# Designing a minibinder against an SRPBCC family protein

The target is an SRPBCC family protein from Actinomycetota.

Target sequence: MSHIQVSIDINAPVSRVWEVVEPVERHIDWMADAVAIRFQTEQTRGVGTKFFCDTKVGPIKLVDVMTITAWEPNAVMGVTHTGVVTGTGEFTLTALTESTTRFTWTESLVFPWWLGGPIGAIVGGQIVMKAIWRRNLRELKKLVEA

Starting binder sequence: ILEKFLEKVEKYAGSDIDEDDAVEALVDFIEDNGDDFLALAEENGLPGPEGYFYLAPELILAAVEIIRRKRAQ

In silico complex, binder last:
């Protein structure tokens, strides 16, 4: 089980950040590896929403299966997911001031052993995933502040 | 392709770039040259998506170790 936590401070109120991240289908606008969102439920928001995320990592095309497990407007969006890595993830919004929000992504992951050597691939995989999420959060910041 | 990757690693190790920024740039380089790294993995007995997902994290881990060793001198 690997744990990843990445944060960025966004110069916008919590409600503005939530407005940008609340439409699940628009996550492809700031998550570079996410290509398309295909909902499997009639609902597209809130706990119990299920969707496929078509993902491209370098030259490799994958499908992540996502279920929303936590949904607190202006505060939390949590998911469970299955794909190249399996686990849980959570977006958390924290008001630093009335006009500044800390956006935090936390994730608990299980890497498949065939993905590489047991220890080297796990450590390297954590480093790579942290880098990808740092990049994603910078794009979100740009989108919110635009 | 590996030679170009290592040139970038040495460049970053010899500069003041933040380690996290260097890692992001190296991840971007691998992704931008993904077909070359897929071929590199295959040439070394690691075919297919599994080979790519094995090789890329190992290269990044090695790069971080090189950067940290150089900066500890």
């Amino acid at each position: 089980m690997s744990h990843i936590q990445v944060s960025i401070d966004i110069n916008a109120p919590v409600s503005r950040v939530w407005e940008v991240v609340e439409p699940v289908e628009r996550h492809i606008d700031w998550m570079a590896d996410a290509v398309a969102i295909r909902f499997q439920t009639e609902q597209t928001r809130g706990v119990g929403t299920k969707f496929f995320c078509d993902t491209k990592v370098g030259p490799i095309k994958l499908v992540d299966v996502m279920t929303i497990t936590a949904w607190e407007p202006n505060a939390v969006m949590g998911v469970t997911h299955t794909g190249v890595v399996t686990g849980t993830g959570e977006f958390t919004l924290t008001a630093l001031t009335e006009s500044t929000t800390r956006f935090t992504w936390t994730e608990s992951l299980v890497f498949p052993w065939w993905l590489g050597g047991p220890i080297g691939a796990i450590v390297g995989g954590q480093i790579v995933m942290k880098a990808i999420w740092r990049r994603n959060l910078r794009e979100l910041k740009k989108l919110v502040e635009a | 392709i590996l030679e170009k990757f290592l040139e970038k690693v040495e460049k970053y190790a010899g500069s003041d770039i933040d380690e996290d920024d260097a890692v992001e740039a190296l991840v971007d380089f691998i992704e931008d040259n993904g077909d070359d790294f897929l071929a590199l993995a295959e040439e070394n007995g690691l075919p297919g998506p599994e080979g790519y997902f094995y090789l890329a994290p190992e290269l990044i881990l090695a790069a971080v170790e090189i950067i940290r060793r150089k900066r500890a001198q």

All structures and outcomes here come from computation, and none has been measured experimentally.

## The target's arginines and adjoining helix

With tryptophan in place of the binder's Asp20, the first variant ranks far lower. The aspartate lies against target Arg134 and hydrogen-bonds to it through the backbone. The variant cannot be placed reliably on the target, so no contacts explain the drop, and the parent sequence stands.

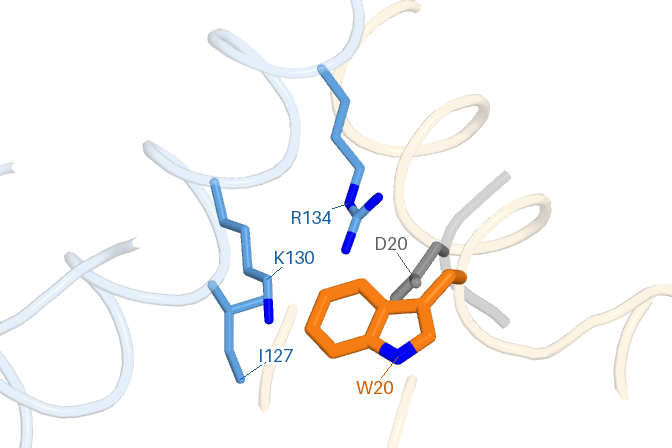
Tryptophan in place of Asp20 near target Ile127, Lys130 and Arg134, with the old side chain gray, the new one orange and target residues blue. Throughout, dashed lines are the polar contacts of just the one model drawn; the text follows the consensus of the predictions, so the two can differ.

The next variant puts valine in place of Glu24, glutamate in place of Ala25, alanine in place of Pro57 and tyrosine in place of Leu61. It ranks higher and becomes the parent sequence. Val24 keeps the contact with target Ala131 but gives up the salt bridges to Arg134 and Arg138, while binder Asp21 switches from Arg134 to Arg138. Glu25 makes no lasting contact, and Tyr61 covers target Gly120 and Val123 as leucine did.

Ala57 still meets target Gly124 and now reaches Ala121, as do binder Tyr54 and Glu58. Removing a proline may let this binder helix settle closer, but no single mutation can take the credit.

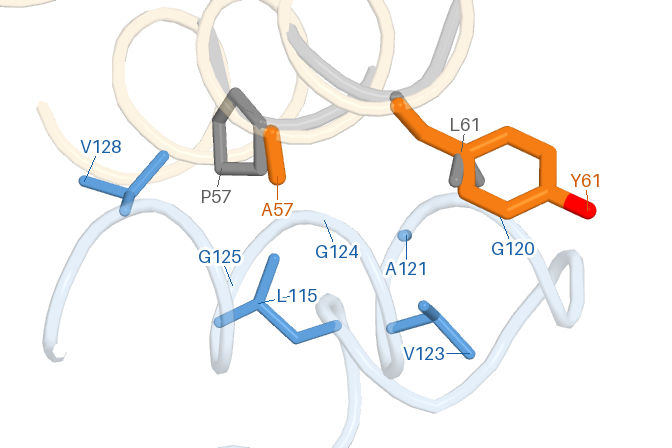
Alanine in place of Pro57 and tyrosine in place of Leu61, with target residues including Gly120, Ala121, Val123 and Gly124.

Combining lysine in place of Asp20, asparagine in place of Val24, aspartate in place of Glu31 and aspartate in place of Glu50 gives a far poorer predicted binder, with no dependable docking arrangement. In the parent sequence, Asp20 and Glu31 form salt bridges with target Arg134 and Arg135, Val24 rests on Ala131, and Glu50 on Trp114. Lysine facing an arginine is one plausible problem, though it is not tested alone.

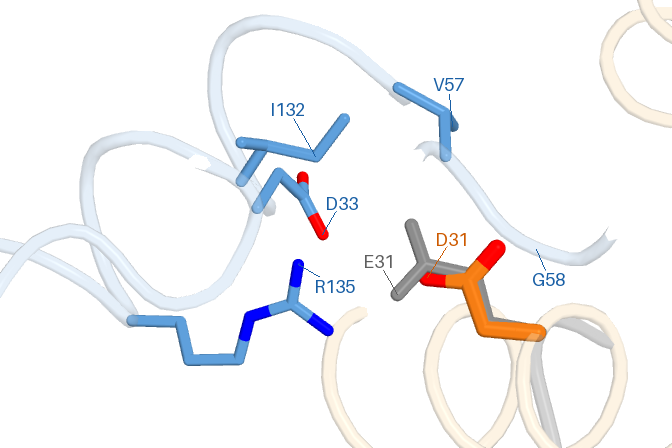
Aspartate in place of Glu31, overlaid on the parent sequence's pose, near target Asp33, Gly58 and Arg135.

Predicted affinity is lower with glutamate in place of Asp20. Both acids lie against target Arg134 and form a salt bridge to it, so the contacts do not account for the difference. Perhaps the longer, more flexible side chain costs more to hold still.

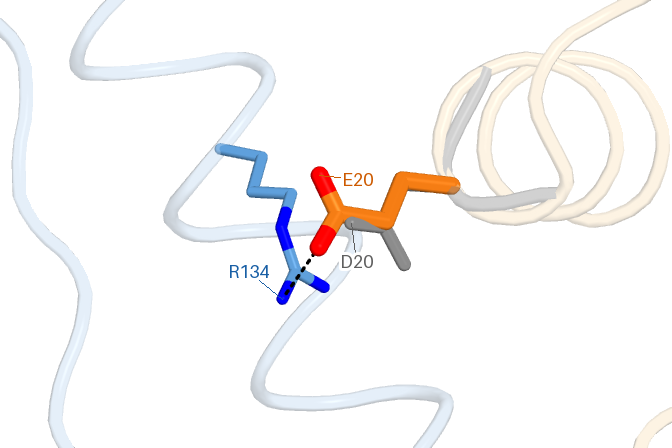
Glutamate in place of Asp20 beside target Arg134.

Arginine in place of Tyr61 is predicted to be harmful. It still lies over target Gly120 and Val123, while binder Ala57 and Glu58 lose touch with Ala121. Glycine and valine offer no countercharge, so this patch probably suits an uncharged side chain better.

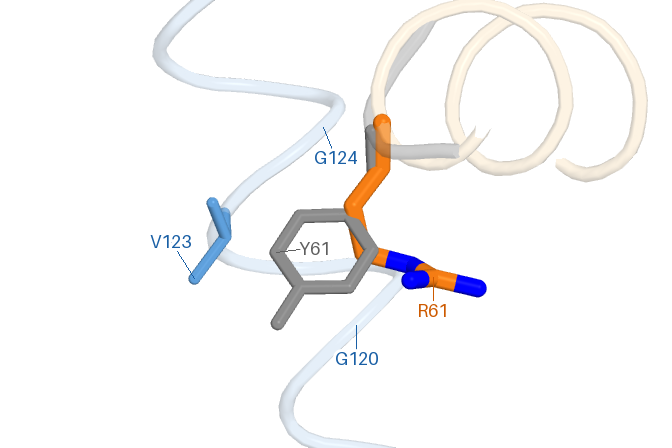
Arginine in place of Tyr61 over target Gly120, Val123 and Gly124.

## The target's loops and hydrophobic patch

Computed binding goes down with lysine in place of Glu31. This binder position touches target Gly58 and sits between opposite charges. Glutamate pairs with Arg135 while tolerating nearby Asp33, whereas lysine pairs with Asp33 and crowds Arg135. The arginine appears to be the more valuable partner, although binder Phe53 also shifts from Trp114 toward Leu62.

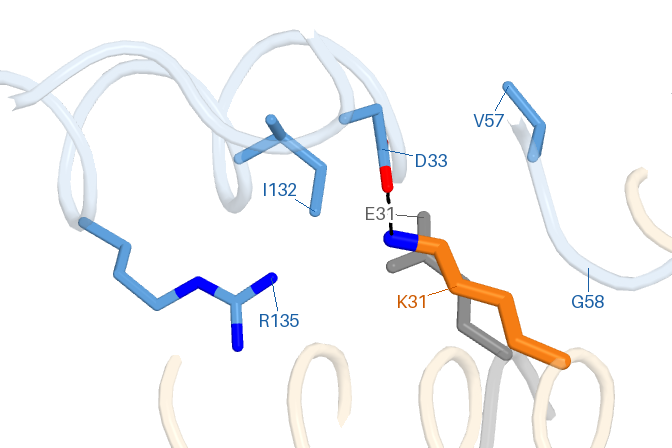
Lysine in place of Glu31 with target Asp33, Gly58 and Arg135.

A variant with glycine in place of Asp28, histidine in place of Glu50, tyrosine in place of Phe53 and valine in place of Ala57 ranks far lower, and its position on the target is uncertain. In the parent sequence, Asp28 pairs with target Arg135, Glu50 touches Trp114, Phe53 nestles among Val57, Ile60 and Trp114, and Ala57 meets Ala121 and Gly124. Glycine could loosen its helix, a hydroxyl could be awkward to bury, and valine could crowd a close approach, but these possibilities cannot be separated.

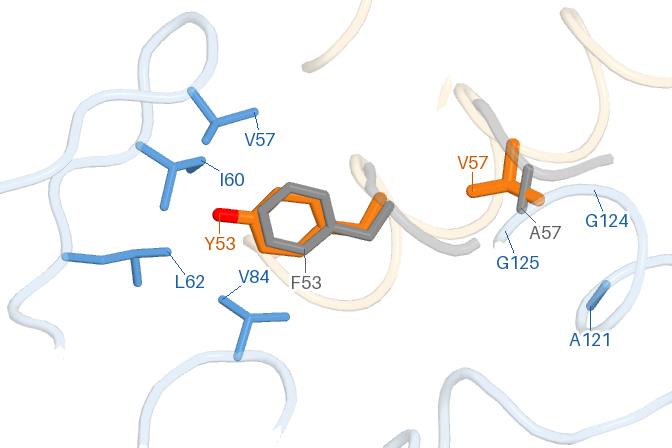
Tyrosine in place of Phe53 and valine in place of Ala57, with target residues including Val57, Ile60, Ala121 and Gly124.

## Around target Ile127

Alanine in place of Val23 makes a better predicted binder and is carried forward. Valine leans on target Ile127, whereas alanine only grazes Ile127 and Ala131. Lighter contact does not itself explain a gain; alanine's preference for helices, or relief of crowding, may be responsible.

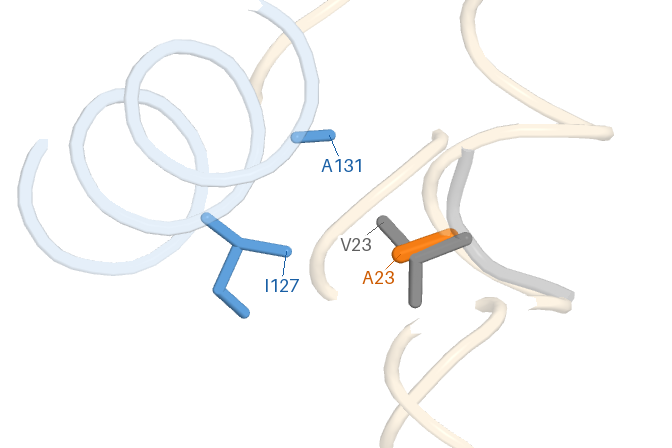
Alanine in place of Val23 near target Ile127 and Ala131.

Methionine in place of the binder's Ile60 is predicted to be helpful and joins the parent sequence. Both side chains rest on target Ile127 and Val128, and binder Val24 now also reaches Arg135. Unbranched, flexible methionine may mould itself better to this hydrophobic surface.

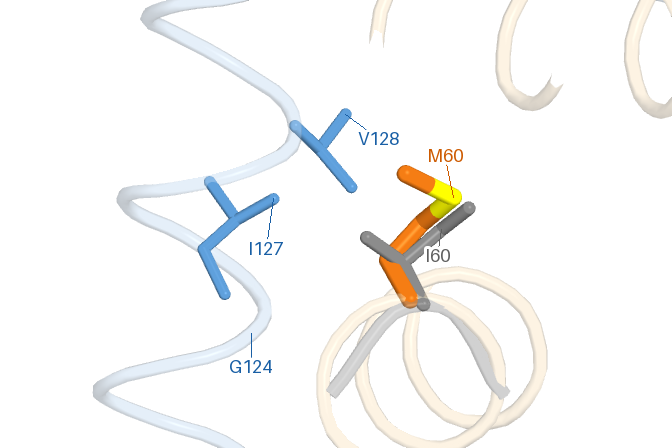
Methionine in place of binder Ile60 against target Gly124, Ile127 and Val128.

## Across the binder's contacting helices

Together, glutamine in place of Asp20, leucine in place of Phe53, phenylalanine in place of Tyr61 and isoleucine in place of Val64 lower the predicted affinity. Gln20 trades the salt bridge to target Arg134 for a hydrogen bond, while binder Asp21 picks up a bridge to that arginine. Phe61 and Ile64 keep their predecessors' partners.

The biggest change is at position 53, where phenylalanine spans target Val57, Ile60, Leu62, Val84 and Trp114, but leucine reaches only Val84. An underfilled hydrophobic patch is a likely cause, though the mutation is not isolated.

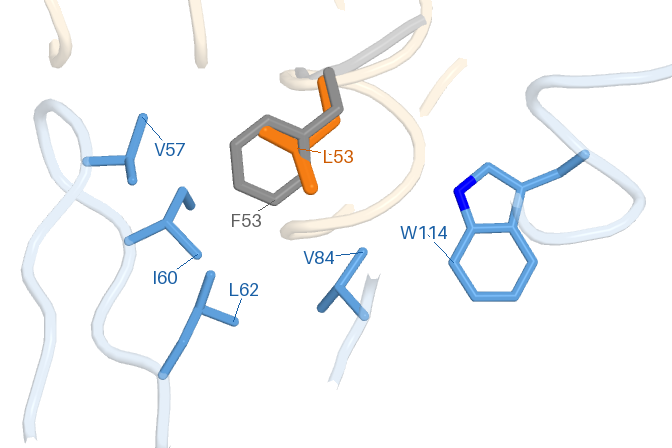
Leucine in place of Phe53 among target Val57, Ile60, Leu62, Val84 and Trp114.

Tryptophan in place of Asp20, now on the updated parent sequence, leaves computed binding about the same and is not kept. The ring lies along target Ile127, Lys130 and Arg134, and binder Asp18 and Asp21 form salt bridges to Arg134, perhaps compensating for the lost one. This mutation ranked far lower in the starting design, so its effect seems to depend on the surrounding sequence.

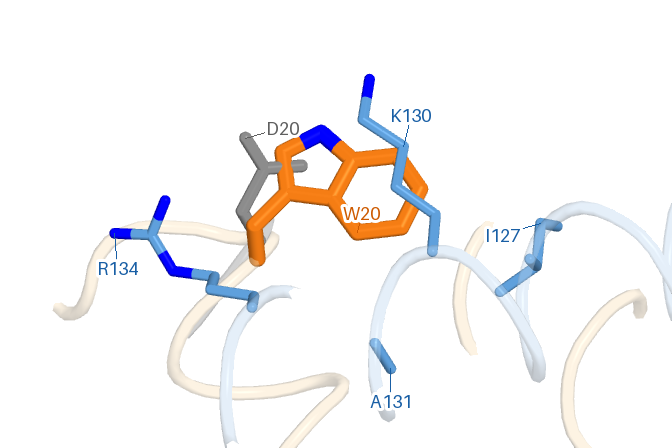
Tryptophan in place of Asp20 alongside target Ile127, Lys130, Ala131 and Arg134.

Alanine in place of Asp28 is predicted to be harmless, but brings no gain and is set aside. The salt bridge to target Arg135 shrinks to a glancing contact, and binder Val24 also lets go of that arginine. The bridge may be dispensable because Glu31 still supplies a partner.

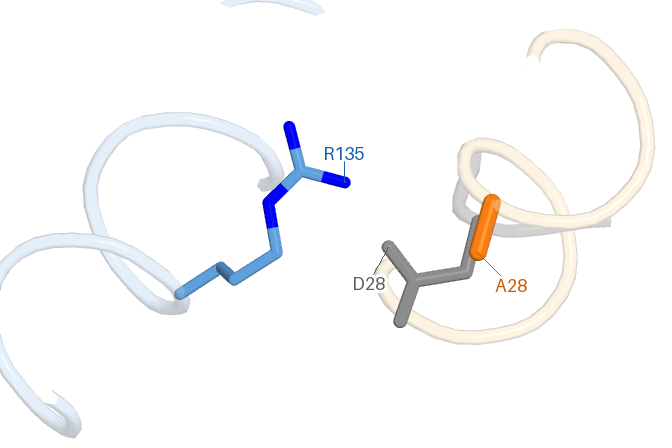
Alanine in place of Asp28 near target Arg135.

## Beside target Trp114 and Gly120

The ranking hardly moves with methionine in place of Glu50. Either side chain rests on target Trp114, and binder Val24 gains a contact with Arg134. A greasier neighbor for the indole ring brings no evident advantage, so Glu50 stays.

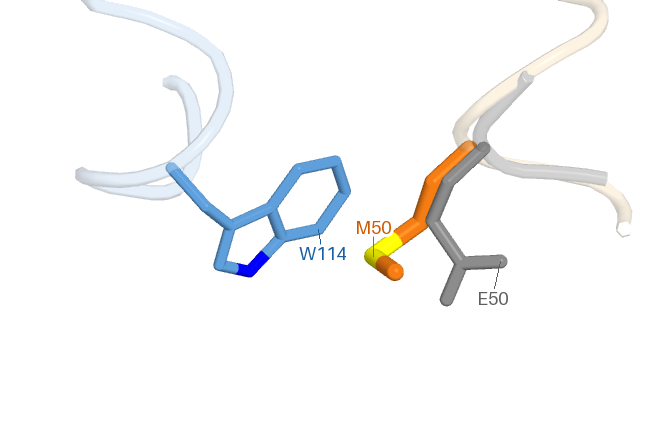
Methionine in place of Glu50 against target Trp114.

With leucine in place of Tyr61, restoring the original residue, predicted affinity is essentially unchanged and tyrosine is retained. Leucine covers target Gly120 and Val123 too, although binder Ala57 loses Ala121. Arginine broke that same contact, so its penalty more likely reflects its charge. The aromatic ring appears unnecessary here.

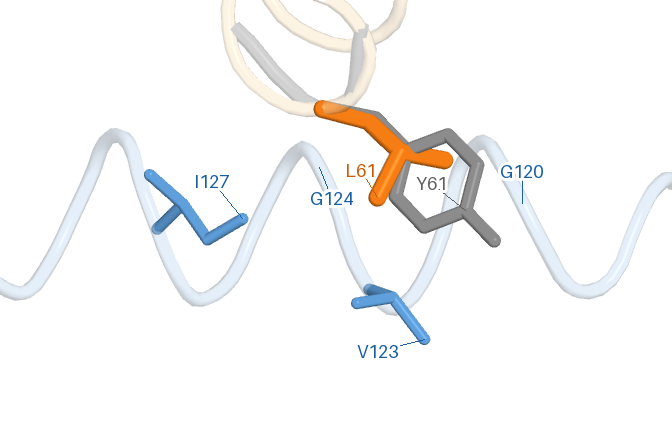
Leucine in place of Tyr61 over target Gly120, Val123, Gly124 and Ile127.

Valine in place of Glu50 ranks level with the parent sequence and is not adopted. Although short and branched, it still touches target Trp114, suggesting that this contact needs little reach.

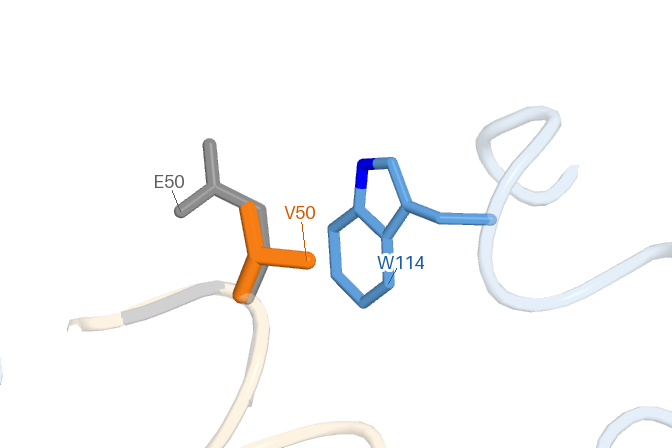
Valine in place of Glu50 against target Trp114.

Lysine in place of Glu50 is neither a better nor a poorer predicted binder, and the parent sequence is unchanged. It too lies on target Trp114, probably through its carbon chain, so charge seems to matter little at this position.

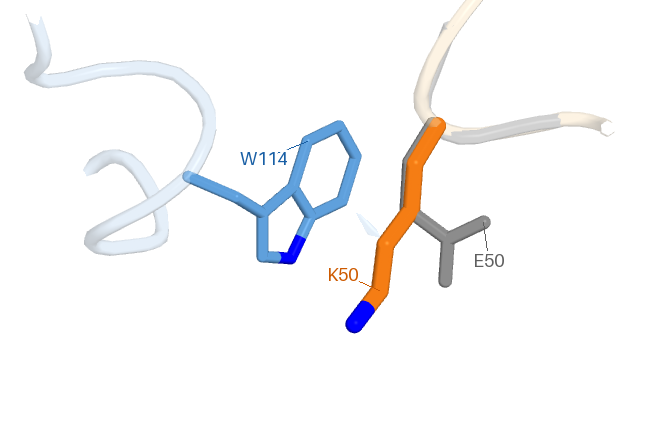
Lysine in place of Glu50 against target Trp114.

## The resulting interface

The best design carries Ala23, Val24, Glu25, Ala57, Met60 and Tyr61. It ranks far higher than the starting design, and its interface is predicted with confidence.

Final binder sequence: ILEKFLEKVEKYAGSDIDEDDAAVELVDFIEDNGDDFLALAEENGLPGPEGYFYLAAELMYAAVEIIRRKRAQ

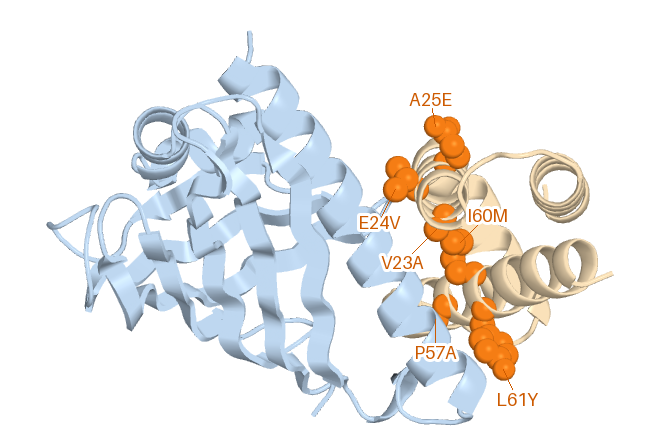
The final complex, with the target pale blue, the binder pale orange and side chains that differ from the start as orange spheres.

The predictions favor a hydrophobic center bordered by acids. Binder Phe53 fills the patch formed by target Val57, Ile60, Leu62, Val84 and Trp114, and is best left as it is. Methionine at 60 suits target Ile127 and Val128, supported by binder Val27 and Val64. Position 61 takes tyrosine or leucine, and alanine is preferred to valine at 23. Val24 and Ala57 fit against small residues on the target helix, though their benefit is seen only within a group of mutations.

Along the charged edge, the favored design pairs binder Asp20 with target Arg134, Asp21 with Arg138 and Glu31 with Arg135. Asp28 is dispensable, and position 50 accepts acidic, basic or hydrophobic side chains. The predictions argue against positive charge at 31 or 61, against glutamate at 20, and against assuming that tryptophan at 20 will be tolerated in every background.